The target was a bacterial DUF3303 domain-containing protein.

Target sequence: MRMLLKVQMEVEAANRAIKDGSLPKIIQRFTEAAKPEGVWFTALGGKRTMVAVFDLASTAQIPPLAEPFFTELNASFEINPAMDAADLQAGLSKL

Starting nanobody, numbered sequentially along the chain: DVQLVESGGGLVQAGGSLRLSCAASGFTIKSSYVYWGRQAPGKGREWVSGIIFKIDLIAYASSVKGRFTISRDNAKNTLYLQMNNLKPEDTALYYCAKYDSDDGDDDDYWGQGTQVTVSS

Modelled complex:
Amino acid sequence: MRMLLKVQMEVEAANRAIKDGSLPKIIQRFTEAAKPEGVWFTALGGKRTMVAVFDLASTAQIPPLAEPFFTELNASFEINPAMDAADLQAGLSKL
Amino acid sequence: DVQLVESGGGLVQAGGSLRLSCAASGFTIKSSYVYWGRQAPGKGREWVSGIIFKIDLIAYASSVKGRFTISRDNAKNTLYLQMNNLKPEDTALYYCAKYDSDDGDDDDYWGQGTQVTVSS
């Protein structure tokens, strides 16, 4: 199932992870596990934010995907099903 | 076998430049996180710069930003560090490392290192 992920990193935790080089490791771990179709970096609510789109094969994947962000970046981890245009159109056609 | 072999270190005057190379074998840098670290005498290891090759994310430690440039040659499976405007505080053993996250194992693979000495 295609998912939209938004990770907002706590400011001080992200600052430390950039300084000590752990932020790239956390991002690499995520990209290897989730194999996202896209990753973007932005600022939302004044916090460094990673946005990703990936295929979730099982909800059992959510805890191991989220844990490094929670424990190392004190981050929020927001995940939602996402529709592309074809999915949306197929859904609308059933109305 | 994963191997990382650094070269290009030496003695240089302050304000000078060096280019370090890290030749990788046993894995493809194109699909990995490979980074430079350094260890000054009597101090712990310090992360310097790294590339997440899959998404082309490059990062630098604040102490080297604007002076050091990380780069790669995928055909040669080699990582580089161009070090400009070197300072005595840059004196350290420089090493490259591969982050190992394939099965949740946190042990990185390390090279032997190359010594950089910056005289004032």
């Amino acid at each position: 199932m295609r998912m939209l992920l938004k990770v907002q990193m706590e400011v001080e935790a992200a600052n430390r992870a950039i300084k000590d080089g752990s932020l790239p490791k956390i991002i690499q771990r995520f990209t290897e596990a989730a194999k996202p179709e896209g990753v973007w970096f932005t600022a939302l609510g004044g916090k460094r934010t990673m946005v990703a789109v990936f295929d979730l094969a099982s909800t059992a994947q959510i805890p191991p995907l989220a844990e490094p962000f929670f424990t190392e970046l004190n981050a929020s981890f927001e995940i939602n099903p996402a529709m592309d245009a074809a999915d949306l159109q197929a859904g609308l056609s059933k109305l | 076998d994963v191997q990382l072999v650094e070269s290009g270190g030496g003695l240089v005057q302050a304000g000078g430049s060096l280019r370090l190379s890290c030749a990788a074998s046993g894995f493809t840098i194109k699909s990995s996180y490979v980074y430079w670290g350094r260890q000054a005498p009597g101090k712990g290891r310090e992360w310097v710069s790294g590339i997440i090759f899959k998404i082309d994310l490059i990062a630098y430690a604040s102490s080297v930003k604007g002076r050091f440039t990380i780069s790669r040659d995928n055909a040669k499976n080699t990582l580089y560090l161009q070090m400009n405007n070197l300072k005595p505080e840059d004196t350290a053993l420089y090493y490259c490392a591969k982050y190992d996250s394939d099965d949740g194992d946190d042990d990185d693979y390390w090279g032997q290192g190359t010594q950089v000495t910056v005289s004032s």

All structures and binding outcomes here are computed predictions, with no experimental measurements behind them.

## Variant 1: S101N, G104D

Both edits fell in the binder's CDR3. The starting design had no reliable pose on the target, so none of its residues had assignable contacts. Once S101N and G104D were introduced, the nanobody became a weaker predicted binder. Its placement stayed uncertain, though extra charge and less flexibility may have suited this already acidic loop poorly.

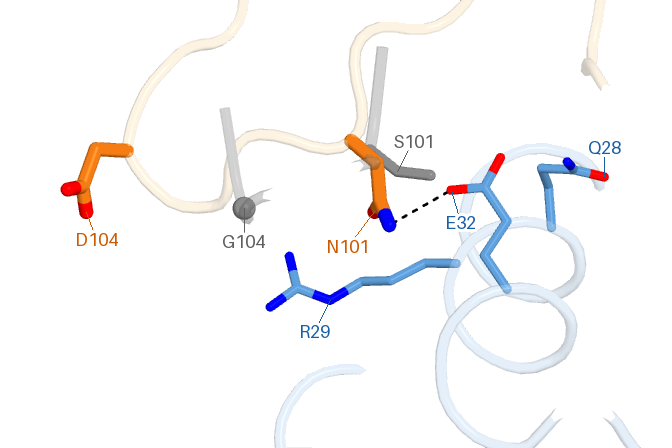
S101N and G104D are shown with target Q28, R29 and E32, with old side chains gray, new ones orange and target residues blue. Throughout, dashed lines are the polar contacts of just the one model drawn; a bond that most other predictions lack is treated as absent in the text.

## Variant 2: Y35M, I52V

The binder was changed by Y35M, which removed an aromatic ring from CDR1, and I52V, which trimmed a methyl group from CDR2. What followed for predicted binding was impairment. No trustworthy pose emerged, and the two effects could not be separated.

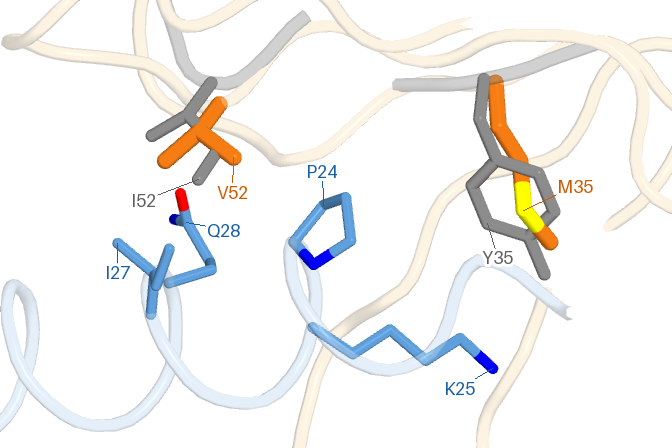
I52V and Y35M are shown with target P24, K25, I27 and Q28.

## Variant 3: Y33D

Y33D replaced a CDR1 tyrosine with a short, charged side chain. The prediction placed it below the current lead. The pose was unresolved, but this lone edit suggested that the broad aromatic face offered something a carboxylate could not.

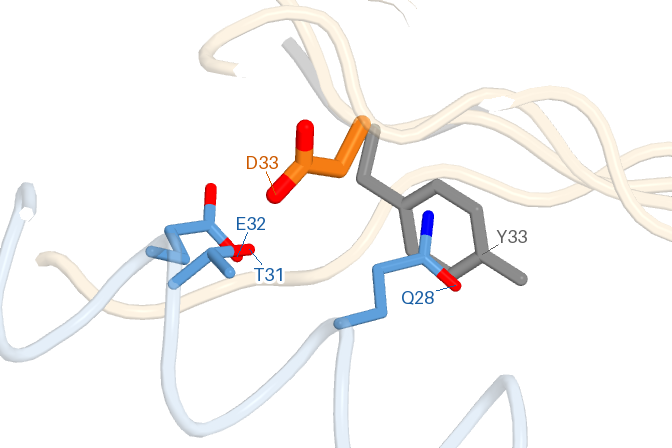
Y33D is shown with target Q28, T31 and E32, the old binder laid onto the new pose.

## Variant 4: S32R, K54D

S32R added a long cation to CDR1, while K54D reversed a charge in CDR2. With both in place, the modelled nanobody plausibly bound worse. There were no dependable contacts to say why.

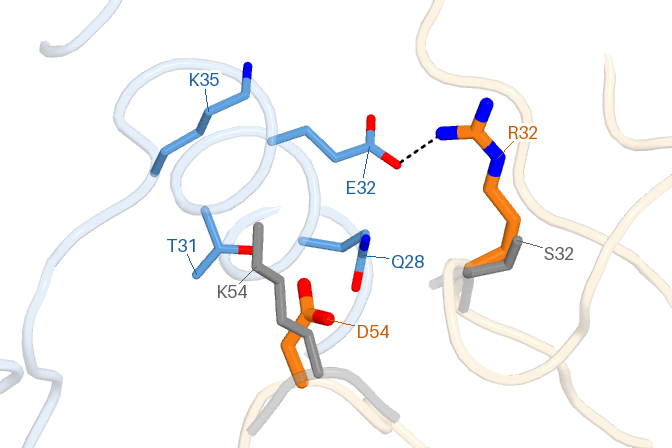
S32R and K54D are shown with target Q28, T31, E32 and K35.

## Variant 5: Y99K, S101I

In CDR3, Y99K exchanged a ring for a flexible cation, and S101I replaced a small hydroxyl side chain with a branched hydrocarbon. Once they were introduced, predicted binding weakened. Either lost group could have mattered, but the binder's position remained undefined.

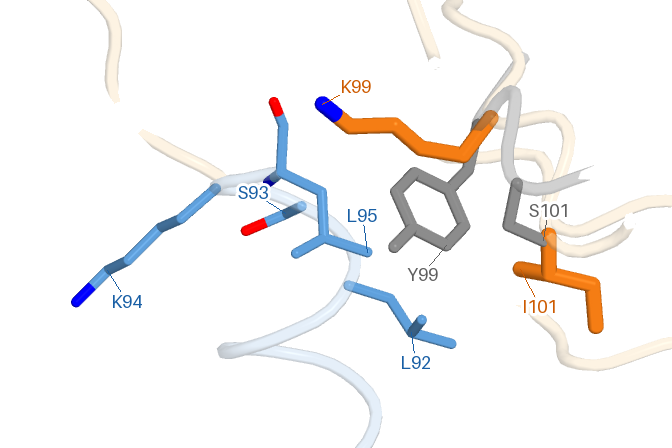
Y99K and S101I are shown with target L92, S93, K94 and L95, the old binder laid onto the new pose.

## Variant 6: I52T, Y99F

The binder was changed by I52T, making a CDR2 position smaller and more polar, and Y99F, removing a CDR3 hydroxyl. The computed result was poorer binding. Without a settled pose, neither edit could be singled out.

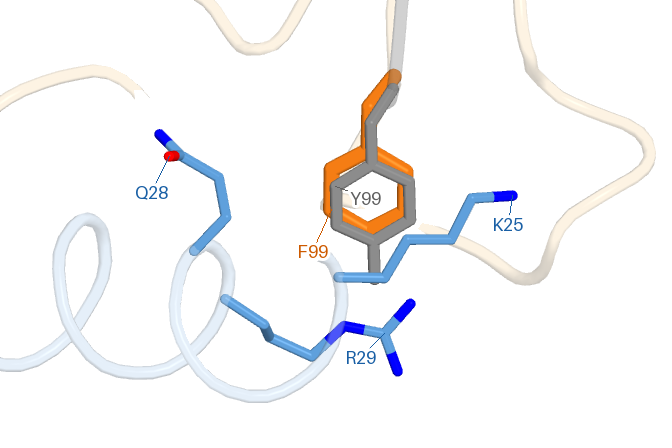
Y99F is shown with target K25, Q28 and R29.

## Variant 7: S31K, D108Y

S31K in CDR1 and D108Y in CDR3 both added bulk and made the net charge more positive. Modelling placed the pair below the current lead. The pose was again unclear, so an electrostatic penalty was only one possible explanation.

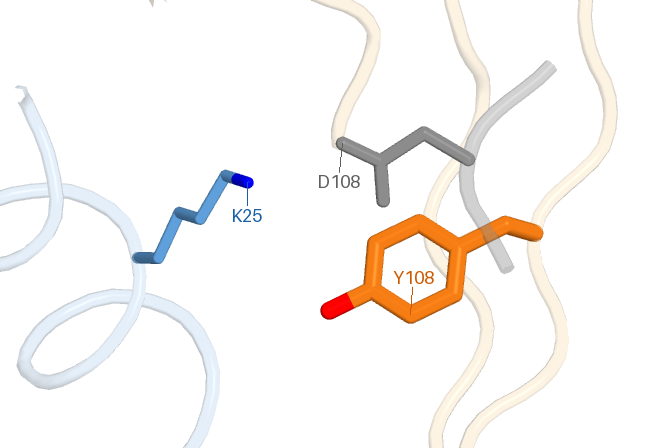
D108Y is shown with target K25.

## Variant 8: I55L

I55L moved the branch point of a CDR2 side chain while keeping its size. With leucine in place, the nanobody plausibly bound worse in the prediction. No contacts could be trusted, but so conservative a swap suggested that shape mattered here.

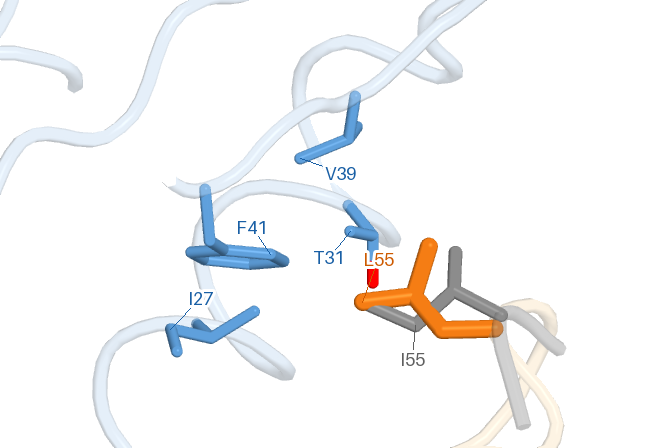
I55L is shown with target I27, T31, V39 and F41.

## Variant 9: D102T

D102T replaced one of CDR3's aspartates with a neutral, branched residue. Once it was introduced, the nanobody became a weaker predicted binder. It still had no convincing placement, and the loss went unexplained.

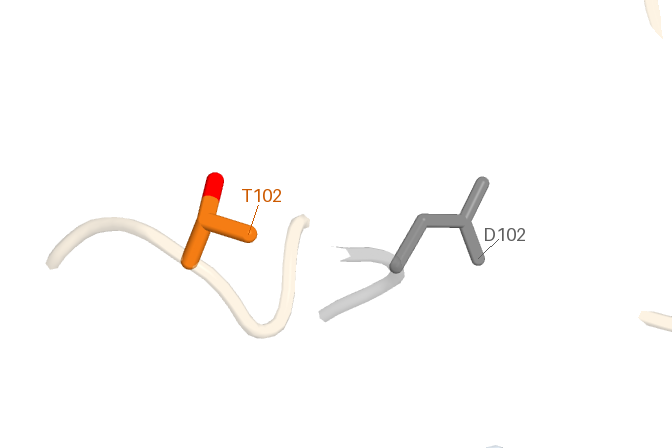
D102T is shown with the old binder laid onto the new pose and no target residue close enough to draw.

## Variant 10: Y33L, D102R

Y33L made the CDR1 position aliphatic, and D102R reversed a CDR3 charge. What followed was a fall in expected binding, leaving the starting design as the current lead. No firm pose explained it, although both positions had also fared poorly when edited alone.

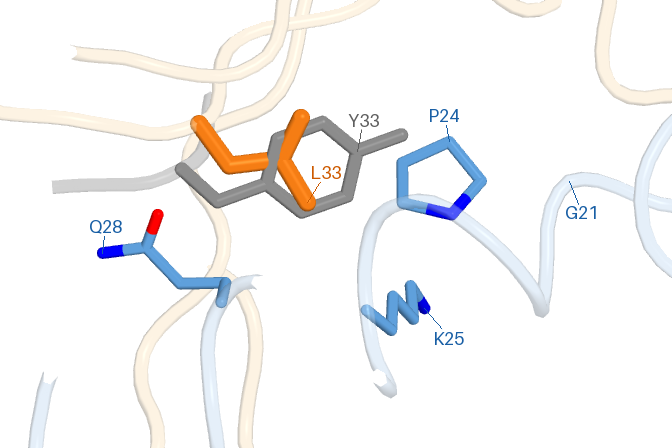
Y33L is shown with target G21, P24, K25 and Q28.

## Variant 11: Y99F, D103G

Y99F removed a hydroxyl and D103G an acidic side chain, at CDR3 positions whose contacts were unknown. The prediction placed this variant above the current lead, and both edits were carried forward.

The binder now had an interpretable pose. F99 lay against target K25, Q28 and R29 on one helix, while G103 just grazed target R29. The ring probably suited the aliphatic stems of those long side chains, and glycine may have let the loop settle. Y99F had lost when paired with I52T, so it could not take the credit by itself.

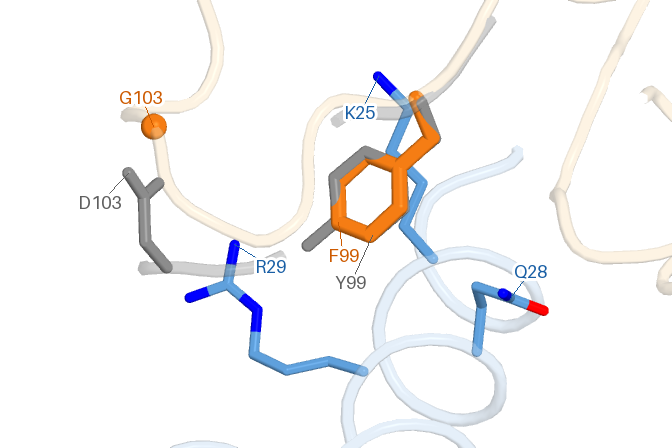
Y99F and D103G are shown with target K25, Q28 and R29.

## Variant 12: Y33R, G103Y

Y33R replaced a ring resting on target P24, K25 and Q28, and G103Y enlarged the residue that brushed target R29. With both in place, the modelled nanobody plausibly bound far worse. The defined pose disappeared. Arginine may have sacrificed packing while bringing like charge near target K25, and tyrosine may have constrained CDR3.

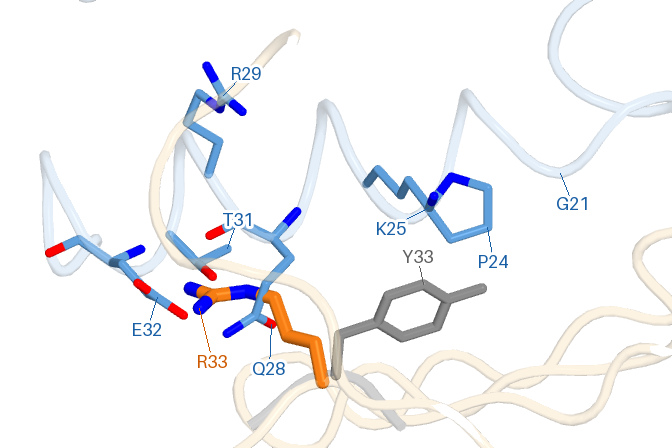
Y33R is shown laid onto the earlier design's pose, with target residues including P24, K25, Q28 and R29.

## Variant 13: Y33S, F99E

Y33S and F99E replaced two rings that together covered target P24, K25, Q28 and R29. Once they were introduced, predicted binding became far weaker. The binder could no longer be placed reliably, probably because these polar replacements offered the helix too little packing surface.

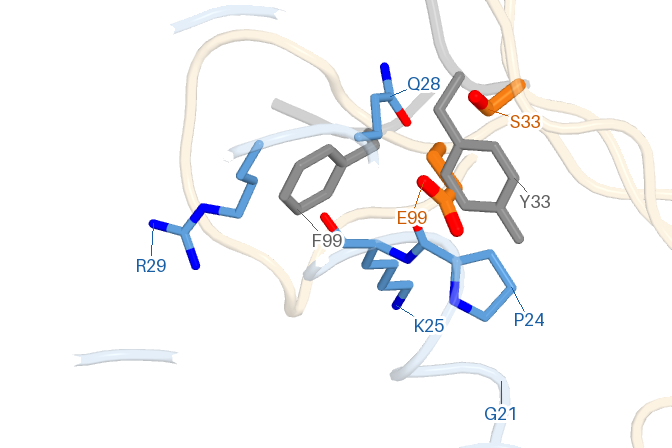
F99E and Y33S are shown with target G21, P24, K25, Q28 and R29.

## Variant 14: S31N

The binder was changed by S31N, at a CDR1 serine that only skimmed target Q28 and E32. What followed for predicted binding was enhancement, and the edit was kept. N31 made a backbone hydrogen bond with target Q28, suggesting that a glancing contact had become a better-positioned polar one.

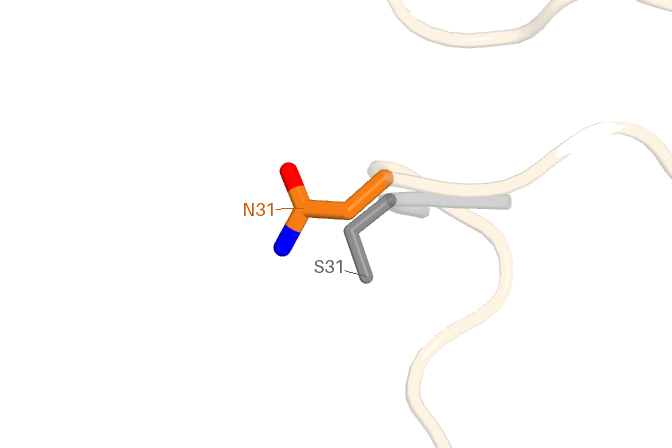
S31N is shown with no target residue close enough to draw.

## Variant 15: I52V, F53V

In CDR2, I52V shortened a residue lying on target P24 and I27, and F53V removed a ring with no consistent target contact. Modelling put the pair above the current lead, and both were retained.

V52 now met target P24 and Q28. Binder Y33 gained a backbone hydrogen bond with target Q28, and binder L57 came against target I27. The smaller side chains may have let the loops seat more snugly. I52V had earlier lost alongside Y35M, so its own contribution remained uncertain.

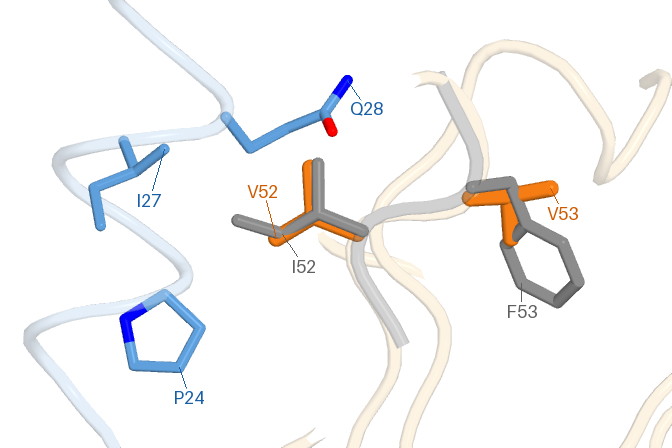
I52V and F53V are shown with target P24, I27 and Q28.

## Variant 16: T28A, I58P

T28A in CDR1 and I58P in CDR2 changed binder residues that made no lasting contact with the target. With them in place, the nanobody plausibly bound far worse in the model.

Neither new residue engaged the target, but the interface rearranged. Binder N31 and Y33 lost their backbone hydrogen bonds with target Q28, and L57 left target I27. Binder V53 gained a backbone hydrogen bond with Q28, and K54 met target T31. Proline, which restricts the backbone and lacks an amide hydrogen, may have distorted CDR2, though it was not tested alone.

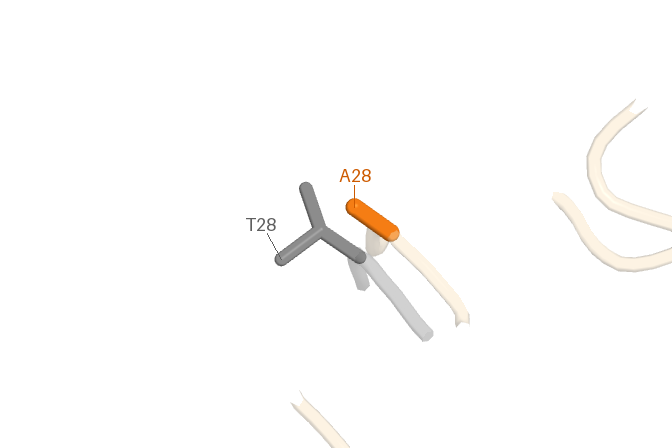
T28A is shown with no target residue close enough to draw.

## Variant 17: L57H

L57H replaced the CDR2 leucine resting against target I27. Once it was introduced, the nanobody became a weaker predicted binder. Histidine still touched I27, but its flat, polar ring was probably a poorer partner for that hydrocarbon side chain.

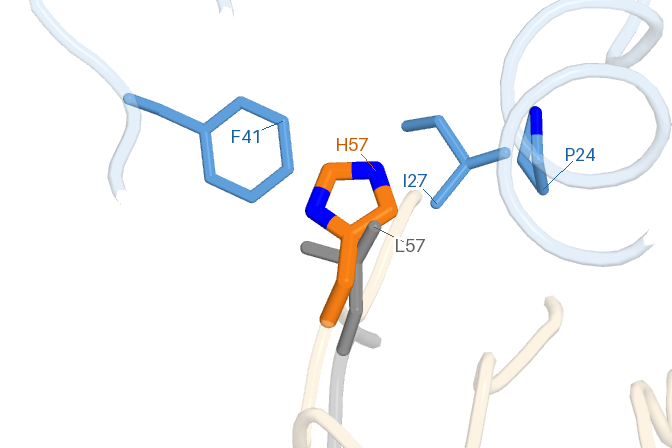
L57H is shown with target P24, I27 and F41.

## Variant 18: L57V, F99E

L57V shortened the side chain contacting target I27, and F99E replaced the ring spanning target K25, Q28 and R29. What followed was a large drop in computed binding.

V57 touched target F41 instead, while E99 kept contact with target K25 and formed a salt bridge with R29. That charge pair apparently could not repay the packing lost across the two edits. Both variants containing F99E fared very poorly, although neither isolated it.

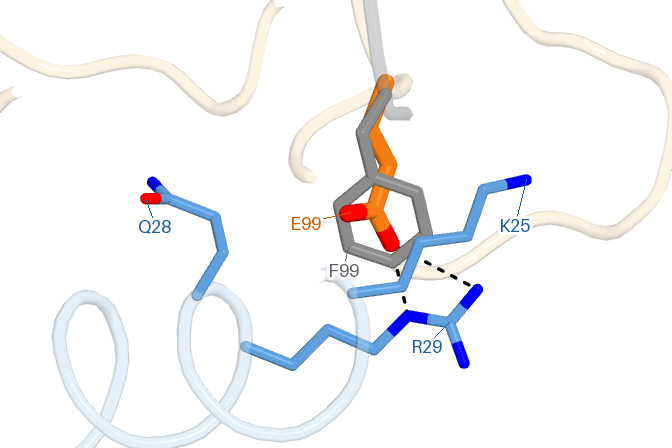
F99E is shown with target K25, Q28 and R29.

## Variant 19: K54A, D56N

K54A and D56N neutralized two opposite charges in CDR2, neither in regular contact with the target. The prediction placed the pair above the current lead, and both were kept. The new residues also lacked stable target contacts, and binder framework residue W47 lost its contact with target D20, so the contacts did not explain the gain.

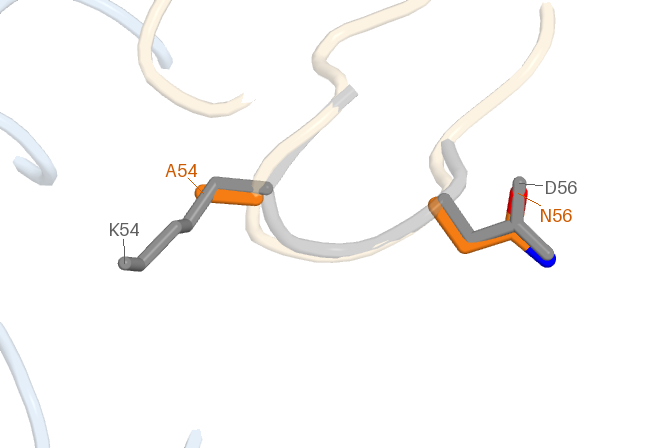
K54A and D56N are shown with no target residue close enough to draw.

## The final design

Variant 19 was the best overall, carrying S31N, I52V, F53V, K54A, D56N, Y99F and D103G. It was predicted to bind far better than the starting nanobody, with moderate confidence in the modelled interface.

Final sequence: DVQLVESGGGLVQAGGSLRLSCAASGFTIKNSYVYWGRQAPGKGREWVSGIVVAINLIAYASSVKGRFTISRDNAKNTLYLQMNNLKPEDTALYYCAKFDSDGGDDDDYWGQGTQVTVSS

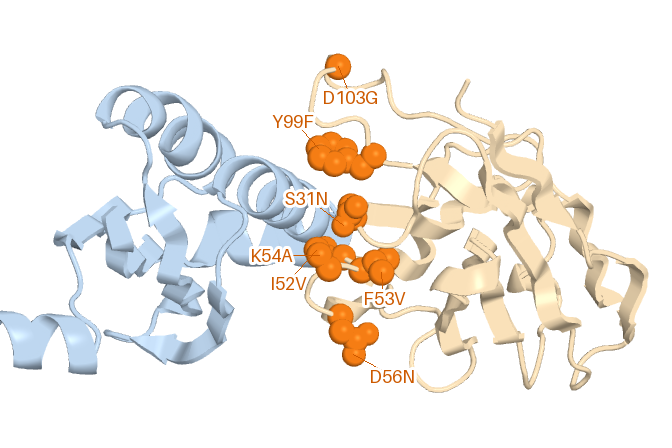
The whole final complex is shown with the target pale blue, the binder pale orange and side chains that differ from the start as orange spheres.

## What this target wants

The predictions favored aromatic packing along the target helix bearing P24, K25, Q28 and R29. Binder Y33 and F99 covered that surface, with Y35 also against target K25 and W47 against target G21. Every variant that removed the ring at binder position 33, 35 or 99 fared worse, although only position 33 was tested alone.

In CDR2, the models favored aliphatic residues of particular shapes: V52 against target P24 and Q28, I55 against target T31, V39 and F41, and L57 against target I27. Smaller or neutral residues at binder positions 53, 54 and 56, and glycine at 103 in CDR3, were favored as parts of paired edits.

Polar contacts completed the modelled interface. Binder N31 and Y33 made backbone hydrogen bonds with target Q28, S101 hydrogen-bonded to target E32, and D108 formed a salt bridge with target K25. Asparagine at binder position 31 was the only improvement traced to a single edit.

The predictions argued against leucine at binder position 55 and histidine at 57. Less directly, they also argued against proline at 58 and against giving up broad packing on the helix, even in exchange for a salt bridge.